# Reading a nanobody interface on an Fe(2+)-trafficking protein

The surface this nanobody covers combines a proline-rich loop with neighbouring helices bearing aromatic, aliphatic and charged side chains. It belongs to a probable Fe(2+)-trafficking protein from Polaromonas sp.

Target sequence: MARMVKCIKLGREAEGLDFPPYPGPLGKRLWEEVSKEAWADWMKQQTMLVNENRLNLADARARQYLARQMEKHFFGDGADAVQGYVPPSA

Starting nanobody: QLQLVESGGGLVQAGGSLRLSCTASGSSDLMGWFRQGPGKEREFVASIDVSDGDTYYVDSVKGRFTISRDNAKNTLYLQMNSLKSEDTAVYYCAATEGLWLGQIDHWGKGTRVTVSS

In silico complex, binder last:
């Protein structure tokens, strides 16, 4: 039987992720509170963010930006900003 | 790019044990094992968060399989005990530089495990 979570985004029980999709405490919260369905919706939005902002995913600041956007997407704008994103020089 | 090389697969009788290894060419924050049985979709088996060592398992292998990592050798292990015929599958090592894009970026070529009854 698939692991079920009370998905914070859908507001109902739904099939959860098989493993944390991000390292550390944020990933563990996603594993506990976010369904596969809600995660798939985030993946579409993340792709748009990467394309619209031309993010270089080898750049740690771009990854931090995406992590902050992910946290805001699922849990609201309640976390302190780590650092505003500054685009890398061309 | 990150390269993953699995080893340790083989034929084993039910109730037996095998230890799979996966050597990575670079660092990753998340590593894990997936498997694909005959006529089935690839499924999650186990993962480890490299930053704190926490481990995660699919329910069907809990208590029988143990994932671990040797940081110095950059090697991921899967110790498989009390093997059952339903554990027969190709086992894939997985790692990510891009989980934040919603996909596993790096897969090994797989190592076959066959459990005979």
């Amino acid at each position: 039987m698939a692991r079920m979570v009370k998905c914070i985004k859908l507001g109902r029980e739904a099939e959860g992720l098989d493993f944390p999709p991000y390292p550390g405490p944020l990933g563990k919260r996603l594993w506990e509170e976010v369904s596969k369905e809600a995660w798939a919706d985030w993946m579409k939005q993340q792709t748009m963010l990467v394309n619209e902002n031309r993010l270089n995913l080898a750049d740690a600041r771009a990854r931090q930006y995406l992590a902050r956007q992910m946290e805001k997407h699922f849990f609201g704008d309640g976390a302190d900003a780590v650092q505003g994103y500054v685009p890398p020089s061309a | 790019q990150l390269q993953l090389v699995e080893s340790g697969g083989g034929l084993v009788q039910a109730g037996g044990s095998l230890r799979l290894s996966c050597t990575a060419s670079g660092s990753s924050d998340l590593m894990g094992w997936f498997r694909q049985g005959p006529g089935k979709e690839r499924e999650f088996v186990a993962s480890i968060d490299v930053s704190d060592g926490d481990t995660y398992y699919v329910d069907s292998v809990k208590g029988r399989f143990t994932i671990s990592r040797d940081n110095a050798k950059n090697t991921l292990y899967l110790q498989m005990n009390s093997l059952k015929s339903e554990d027969t599958a190709v086992y894939y090592c997985a790692a990510t530089e891009g989980l934040w894009l919603g996909q596993i970026d790096h897969w090994g070529k797989g190592t076959r495990v066959t459990v005979s009854s």

Nothing was measured in a lab: every structure and every effect is a computed prediction. Numbering is sequential along each chain, with no antibody scheme, and residues are the binder's unless marked as the target's. Each trial is built on, and compared with, the best design so far, called the template.

## The CDR3 loop and the target's helices

I'm tempted to drop threonine in place of Gly102 from the panel. Would we miss a better binder? Yes, predicted binding is far better, and this becomes the template. Glycine only grazes target Trp39, whereas threonine rests against it and forms a hydrogen bond. The pose also shifts, settling Trp100 among the target's hydrophobic side chains.

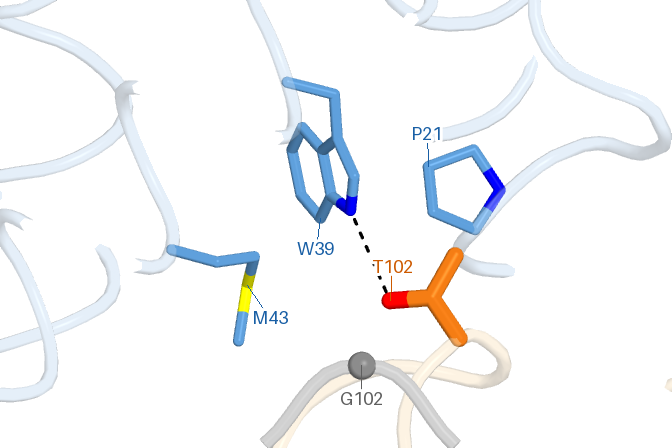
Threonine (new, orange) replaces Gly102 (old, gray) beside target Pro21, Trp39 and Met43 (blue). In every panel, a dashed line is a polar contact in that particular model; the discussion ignores those that don't recur across predictions.

Are isoleucine in place of Gly98 and leucine in place of Thr102 together enhancing, neutral or detrimental? Strongly detrimental to predicted affinity. No reliable pose emerges. Leucine lacks threonine's hydroxyl and isoleucine restricts the backbone, so either might be responsible.

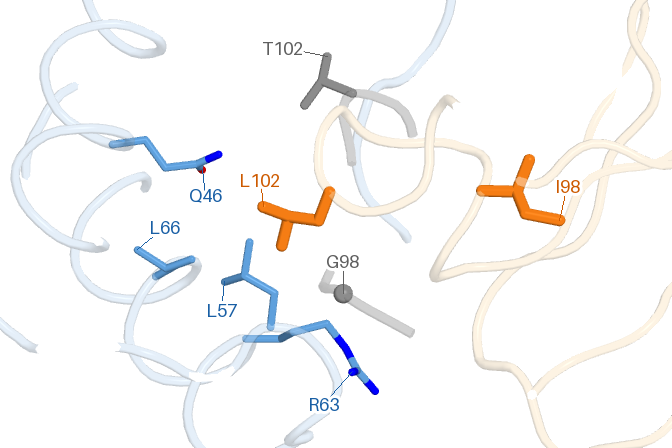
Leucine 102 and isoleucine 98 are shown with target Gln46, Leu57, Arg63 and Leu66.

What happens to the bound state with glycine in place of Thr96, tyrosine in place of Leu99 and glycine in place of Thr102? It is predicted to be greatly destabilised. Position 99 leaves target Leu57, Arg63 and Leu66 for target Tyr22 and Pro23, and the shifted binder loses its hydrogen bond to target Trp39.

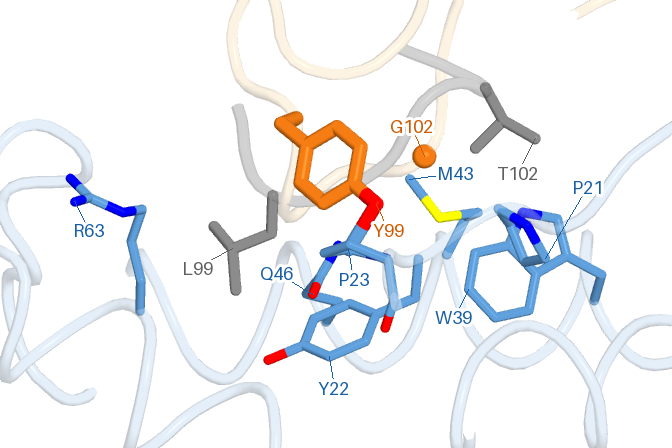
Tyrosine 99 and glycine 102 appear with target Tyr22, Pro23, Trp39 and Arg63.

Would we miss anything by skipping serine in place of Gly98, glycine in place of Thr102 and asparagine in place of Gln103? No, predicted binding declines. Asparagine still meets target Met43, and glycine's backbone hydrogen-bonds to target Trp39. Threonine's packing is gone, however, which may matter as the pose shifts.

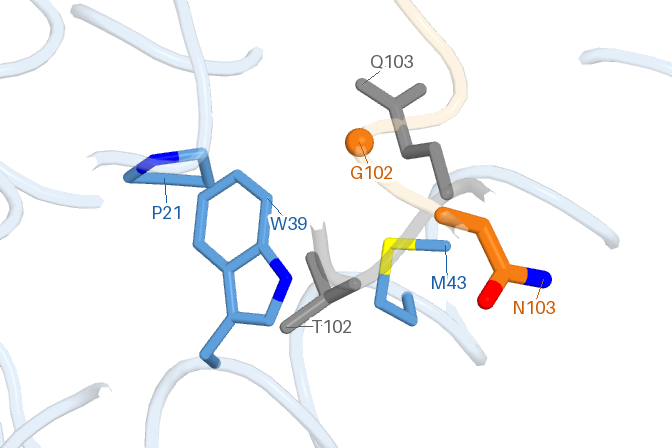
Glycine 102 and asparagine 103 are drawn with target Pro21, Trp39 and Met43.

How would you classify valine in place of Leu99? Detrimental to computed affinity. Leucine lies against target Leu57, Arg63 and Leu66, while valine only brushes the first two and the binder moves. One carbon shorter, it probably lacks the reach.

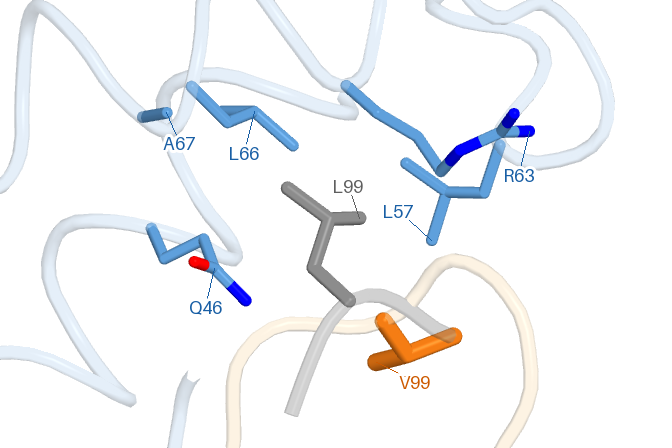
Valine replaces Leu99 near target Leu57, Arg63 and Leu66.

## The hydrophobic pocket and its surroundings

How does the bound state respond to lysine in place of Asp54, methionine in place of Tyr56 and leucine in place of Trp100? It is greatly destabilised in the prediction, with no dependable pose. In the template, Asp54 and Tyr56 cover the target's loop around Pro23. Trp100 fills a pocket of target Tyr22, Trp39, Met43, Ala67 and Met70, and hydrogen-bonds to target Gln46. Both areas change at once, so blame cannot be divided.

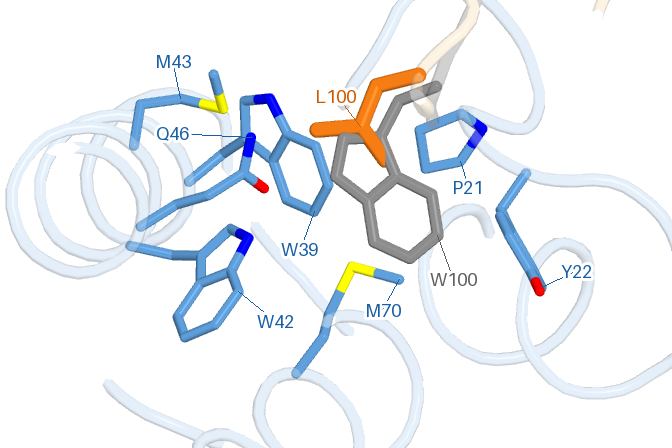
Leucine replaces Trp100, shown with target Tyr22, Trp39, Met43 and Gln46.

Suppose I discard phenylalanine in place of Trp100. Is a better binder lost? No, predicted binding falls sharply. Phenylalanine keeps most of the pocket contacts but has no ring NH to donate to target Gln46. That lost bond, together with the smaller ring, plausibly explains the fall.

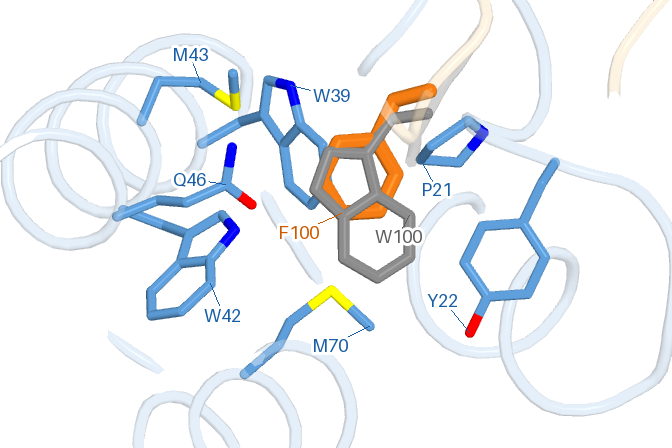
Phenylalanine replaces Trp100 among target Tyr22, Trp39, Gln46 and Met70.

Now combine phenylalanine in place of Tyr56, glutamine in place of Leu99 and phenylalanine in place of Trp100: enhancing, neutral or detrimental? Detrimental to predicted affinity, though less so than Phe100 alone. Gln99 now hydrogen-bonds to target Gln46, perhaps partly compensating for tryptophan, but Phe56 also adds contact with target Trp31.

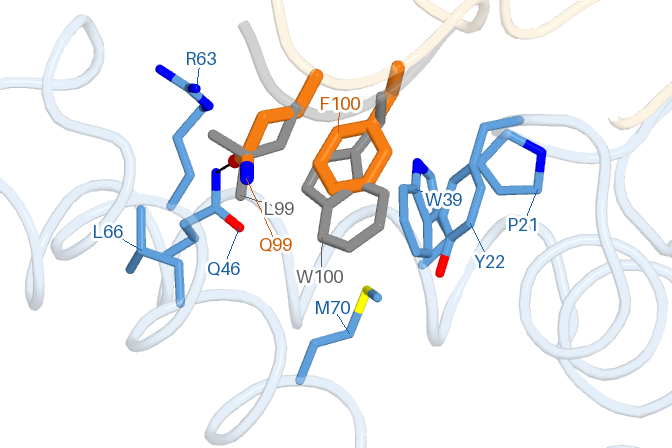
Phenylalanine 100 and glutamine 99 appear with target Trp39, Gln46 and Arg63.

What does threonine in place of Gly98 do to the bound state? The modelled complex is greatly destabilised, and its pose is uncertain. Gly98 has no consistent target contact, so contacts do not explain this. The loop may need a small or flexible residue here.

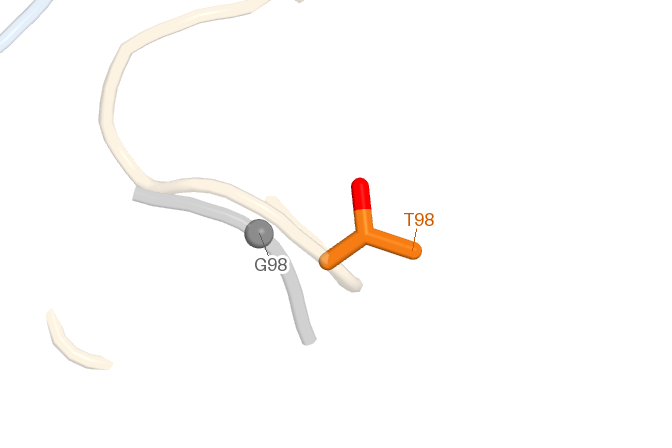
Threonine replaces Gly98, with no target residue close enough to draw.

Would omitting tryptophan in place of Tyr56 with valine in place of Trp100 cost us a better binder? No, expected binding is far weaker. Trp56 keeps tyrosine's partners and adds target Trp31, but valine loses target Gln46, Ala67 and Met70. A larger ring elsewhere apparently cannot make up for an underfilled pocket.

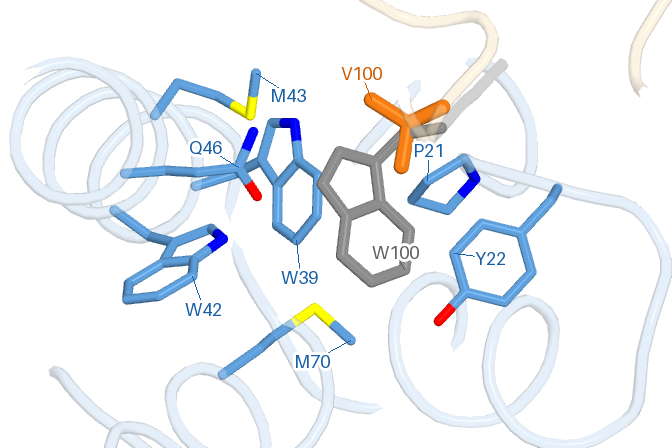
Valine replaces Trp100 amid target Tyr22, Trp39, Met43 and Met70.

## The flanks of the pocket

Where would you class asparagine in place of Gln103 with valine in place of Ile104? As detrimental to predicted affinity. The shorter amide nearly loses touch with target Met43. Neither residue at 104 holds a target contact, although an indirect effect remains possible.

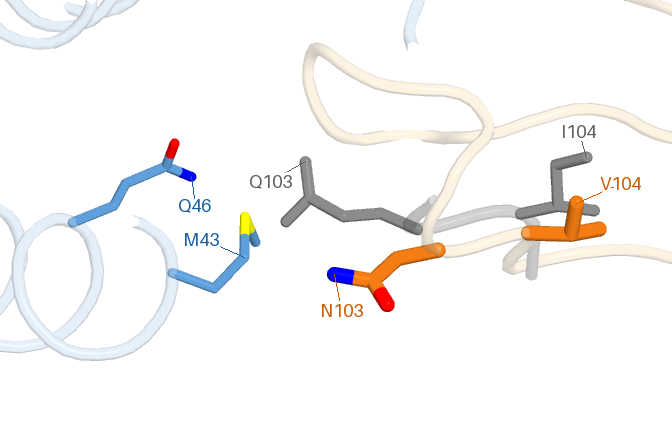
Asparagine 103 and valine 104 are shown with target Met43 and Gln46.

How does the complex fare with lysine in place of Tyr56 and isoleucine in place of Thr102? It is predicted to be much less stable, with no trustworthy pose. Lysine could bring positive charge near target Lys28, and isoleucine has no hydroxyl to offer target Trp39.

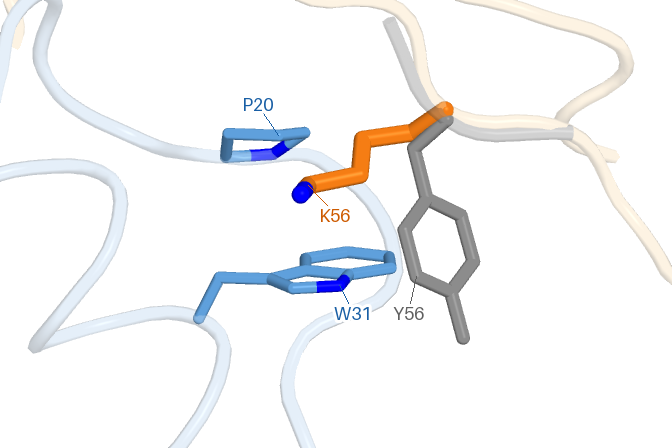
Lysine replaces Tyr56, drawn with target Pro20 and Trp31.

I could leave out histidine in place of Thr55, isoleucine in place of Leu99 and tyrosine in place of Gln103. Would I regret it? No, computed binding drops steeply. Position 55 loses its backbone hydrogen bond to target Gly24, position 99 releases target Leu57, and position 103 leaves target Met43. Any of these losses could contribute.

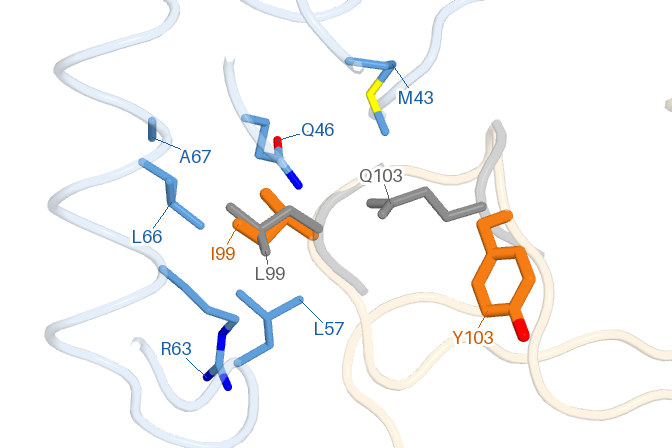
Isoleucine 99 and tyrosine 103 appear with target Met43, Leu57, Arg63 and Leu66.

## The binder's loops and the proline-rich stretch

Is the combination of tryptophan in place of Leu30, tyrosine in place of Thr55 and phenylalanine in place of Leu99 enhancing, neutral or detrimental? Enhancing for predicted affinity, and all three enter the template. Position 30 trades target Tyr22 and Pro23 for target Phe19, an aromatic partner, while Phe99 bridges target Tyr22, Arg63 and Leu66. In the shifted pose, position 55 gives up its backbone bond and Asp54 gains a salt bridge to target Lys28. No single substitution can take the credit.

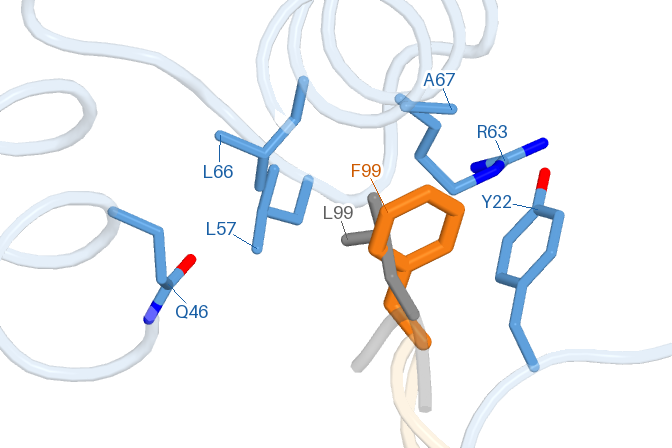
Phenylalanine replaces Leu99 beside target Tyr22, Arg63 and Leu66.

How would you characterise the bound state with leucine in place of Phe99? Essentially unaltered in the prediction, so the template keeps phenylalanine. Leucine loses target Tyr22 but holds target Arg63 and Leu66, and the backbone of Glu97 gains a hydrogen bond to that arginine. The ring therefore seems dispensable.

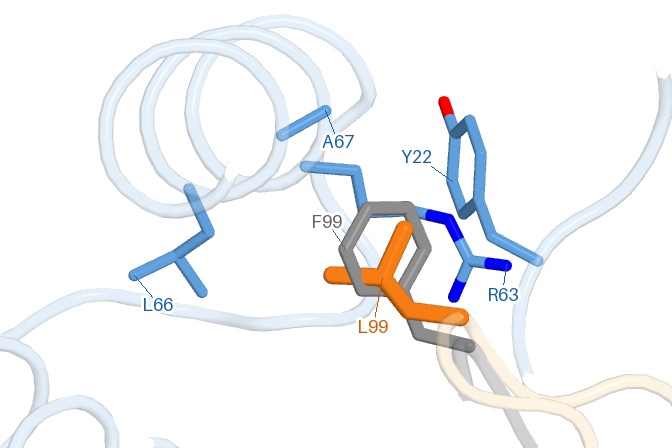
Leucine replaces Phe99 near target Tyr22, Arg63 and Leu66.

Might we overlook a better binder by dropping valine in place of Ser47, lysine in place of Tyr56 and leucine in place of Trp100? No, predicted binding is far poorer, and no convincing pose forms. Ser47 only skims target Phe19. The likelier costs are Tyr56's cover over target Phe19, Pro20 and Trp31, and Trp100's fit in the pocket.

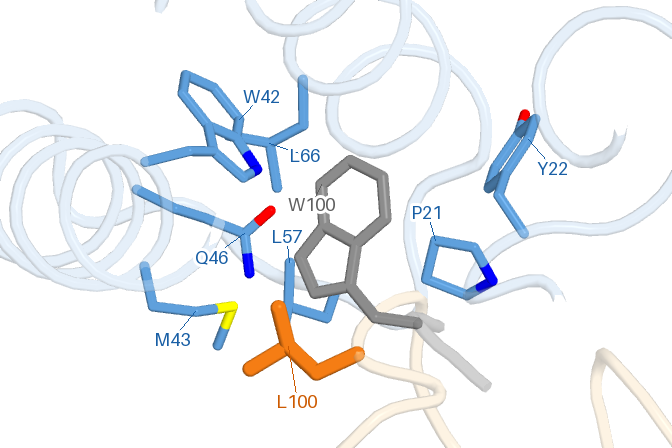
Leucine replaces Trp100, shown with target Tyr22, Trp42, Met43 and Gln46.

Which class fits threonine in place of Tyr55 with glutamine in place of Glu97? Enhancing: computed affinity rises, and both join the template. Neither position steadily touches the target before or after, so contacts offer no explanation. Removing a charge or a bulky ring might act indirectly.

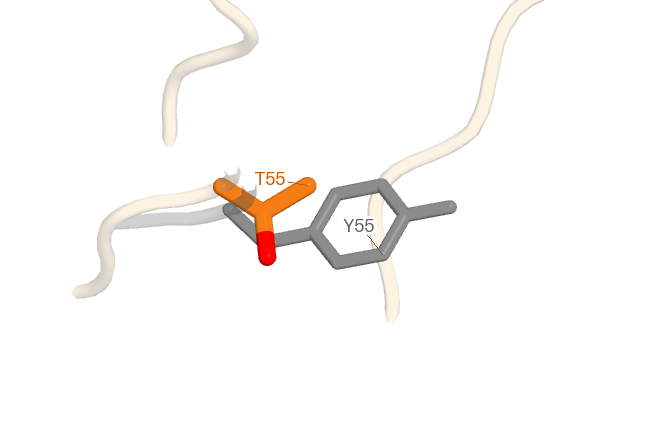
Threonine replaces Tyr55, with no target residue near enough to show.

What becomes of the bound state with tyrosine in place of Phe99 and valine in place of Leu101? It is predicted to be severely destabilised, leaving no reliable pose. In the template, Leu101 lies along target Pro21, Tyr22 and Pro23, its backbone hydrogen-bonded to that of Pro21. Valine's branching may disturb this fit, or tyrosine's hydroxyl may sit poorly near target Leu66 and Ala67.

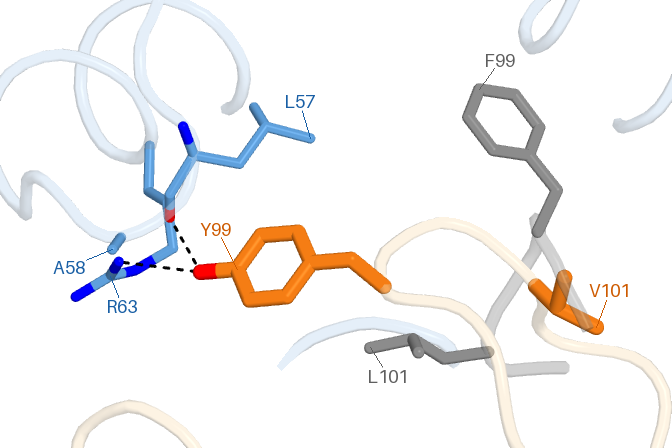
Tyrosine 99 and valine 101 are drawn with target Leu57, Ala58 and Arg63.

## The whole interface

The best design of the series carries Trp30, Gln97, Phe99 and Thr102, with position 55 back at its starting threonine. Its interface is confidently modelled, and it is predicted to bind far better than the start.

Its sequence: QLQLVESGGGLVQAGGSLRLSCTASGSSDWMGWFRQGPGKEREFVASIDVSDGDTYYVDSVKGRFTISRDNAKNTLYLQMNSLKSEDTAVYYCAATQGFWLTQIDHWGKGTRVTVSS

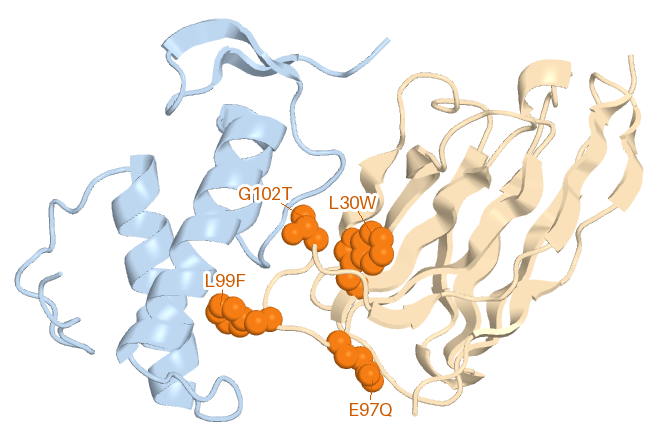
The final complex shows the target in pale blue and the binder in pale orange, with side chains that differ from the start as orange spheres.

So what does this target want? At the centre, the predictions favour tryptophan at 100, filling the pocket while hydrogen-bonding to target Gln46, and threonine at 102, which both packs and bonds against target Trp39. Position 99 suits a hydrophobic side chain with reach, either leucine or phenylalanine.

Around that centre, the evidence comes from combined substitutions and modelled contacts. The favoured design sets Trp30, Phe44 and Tyr56 around target Phe19, Leu101 along the proline-rich loop, Gln103 against target Met43, and Asp52 and Asp54 beside target Lys28.

The predictions argue against smaller residues at 100, valine at 99 and threonine in place of Gly98. Less certainly, since these were never tried alone, they also discourage lysine at 56, tyrosine at 99, and leucine or isoleucine at 102.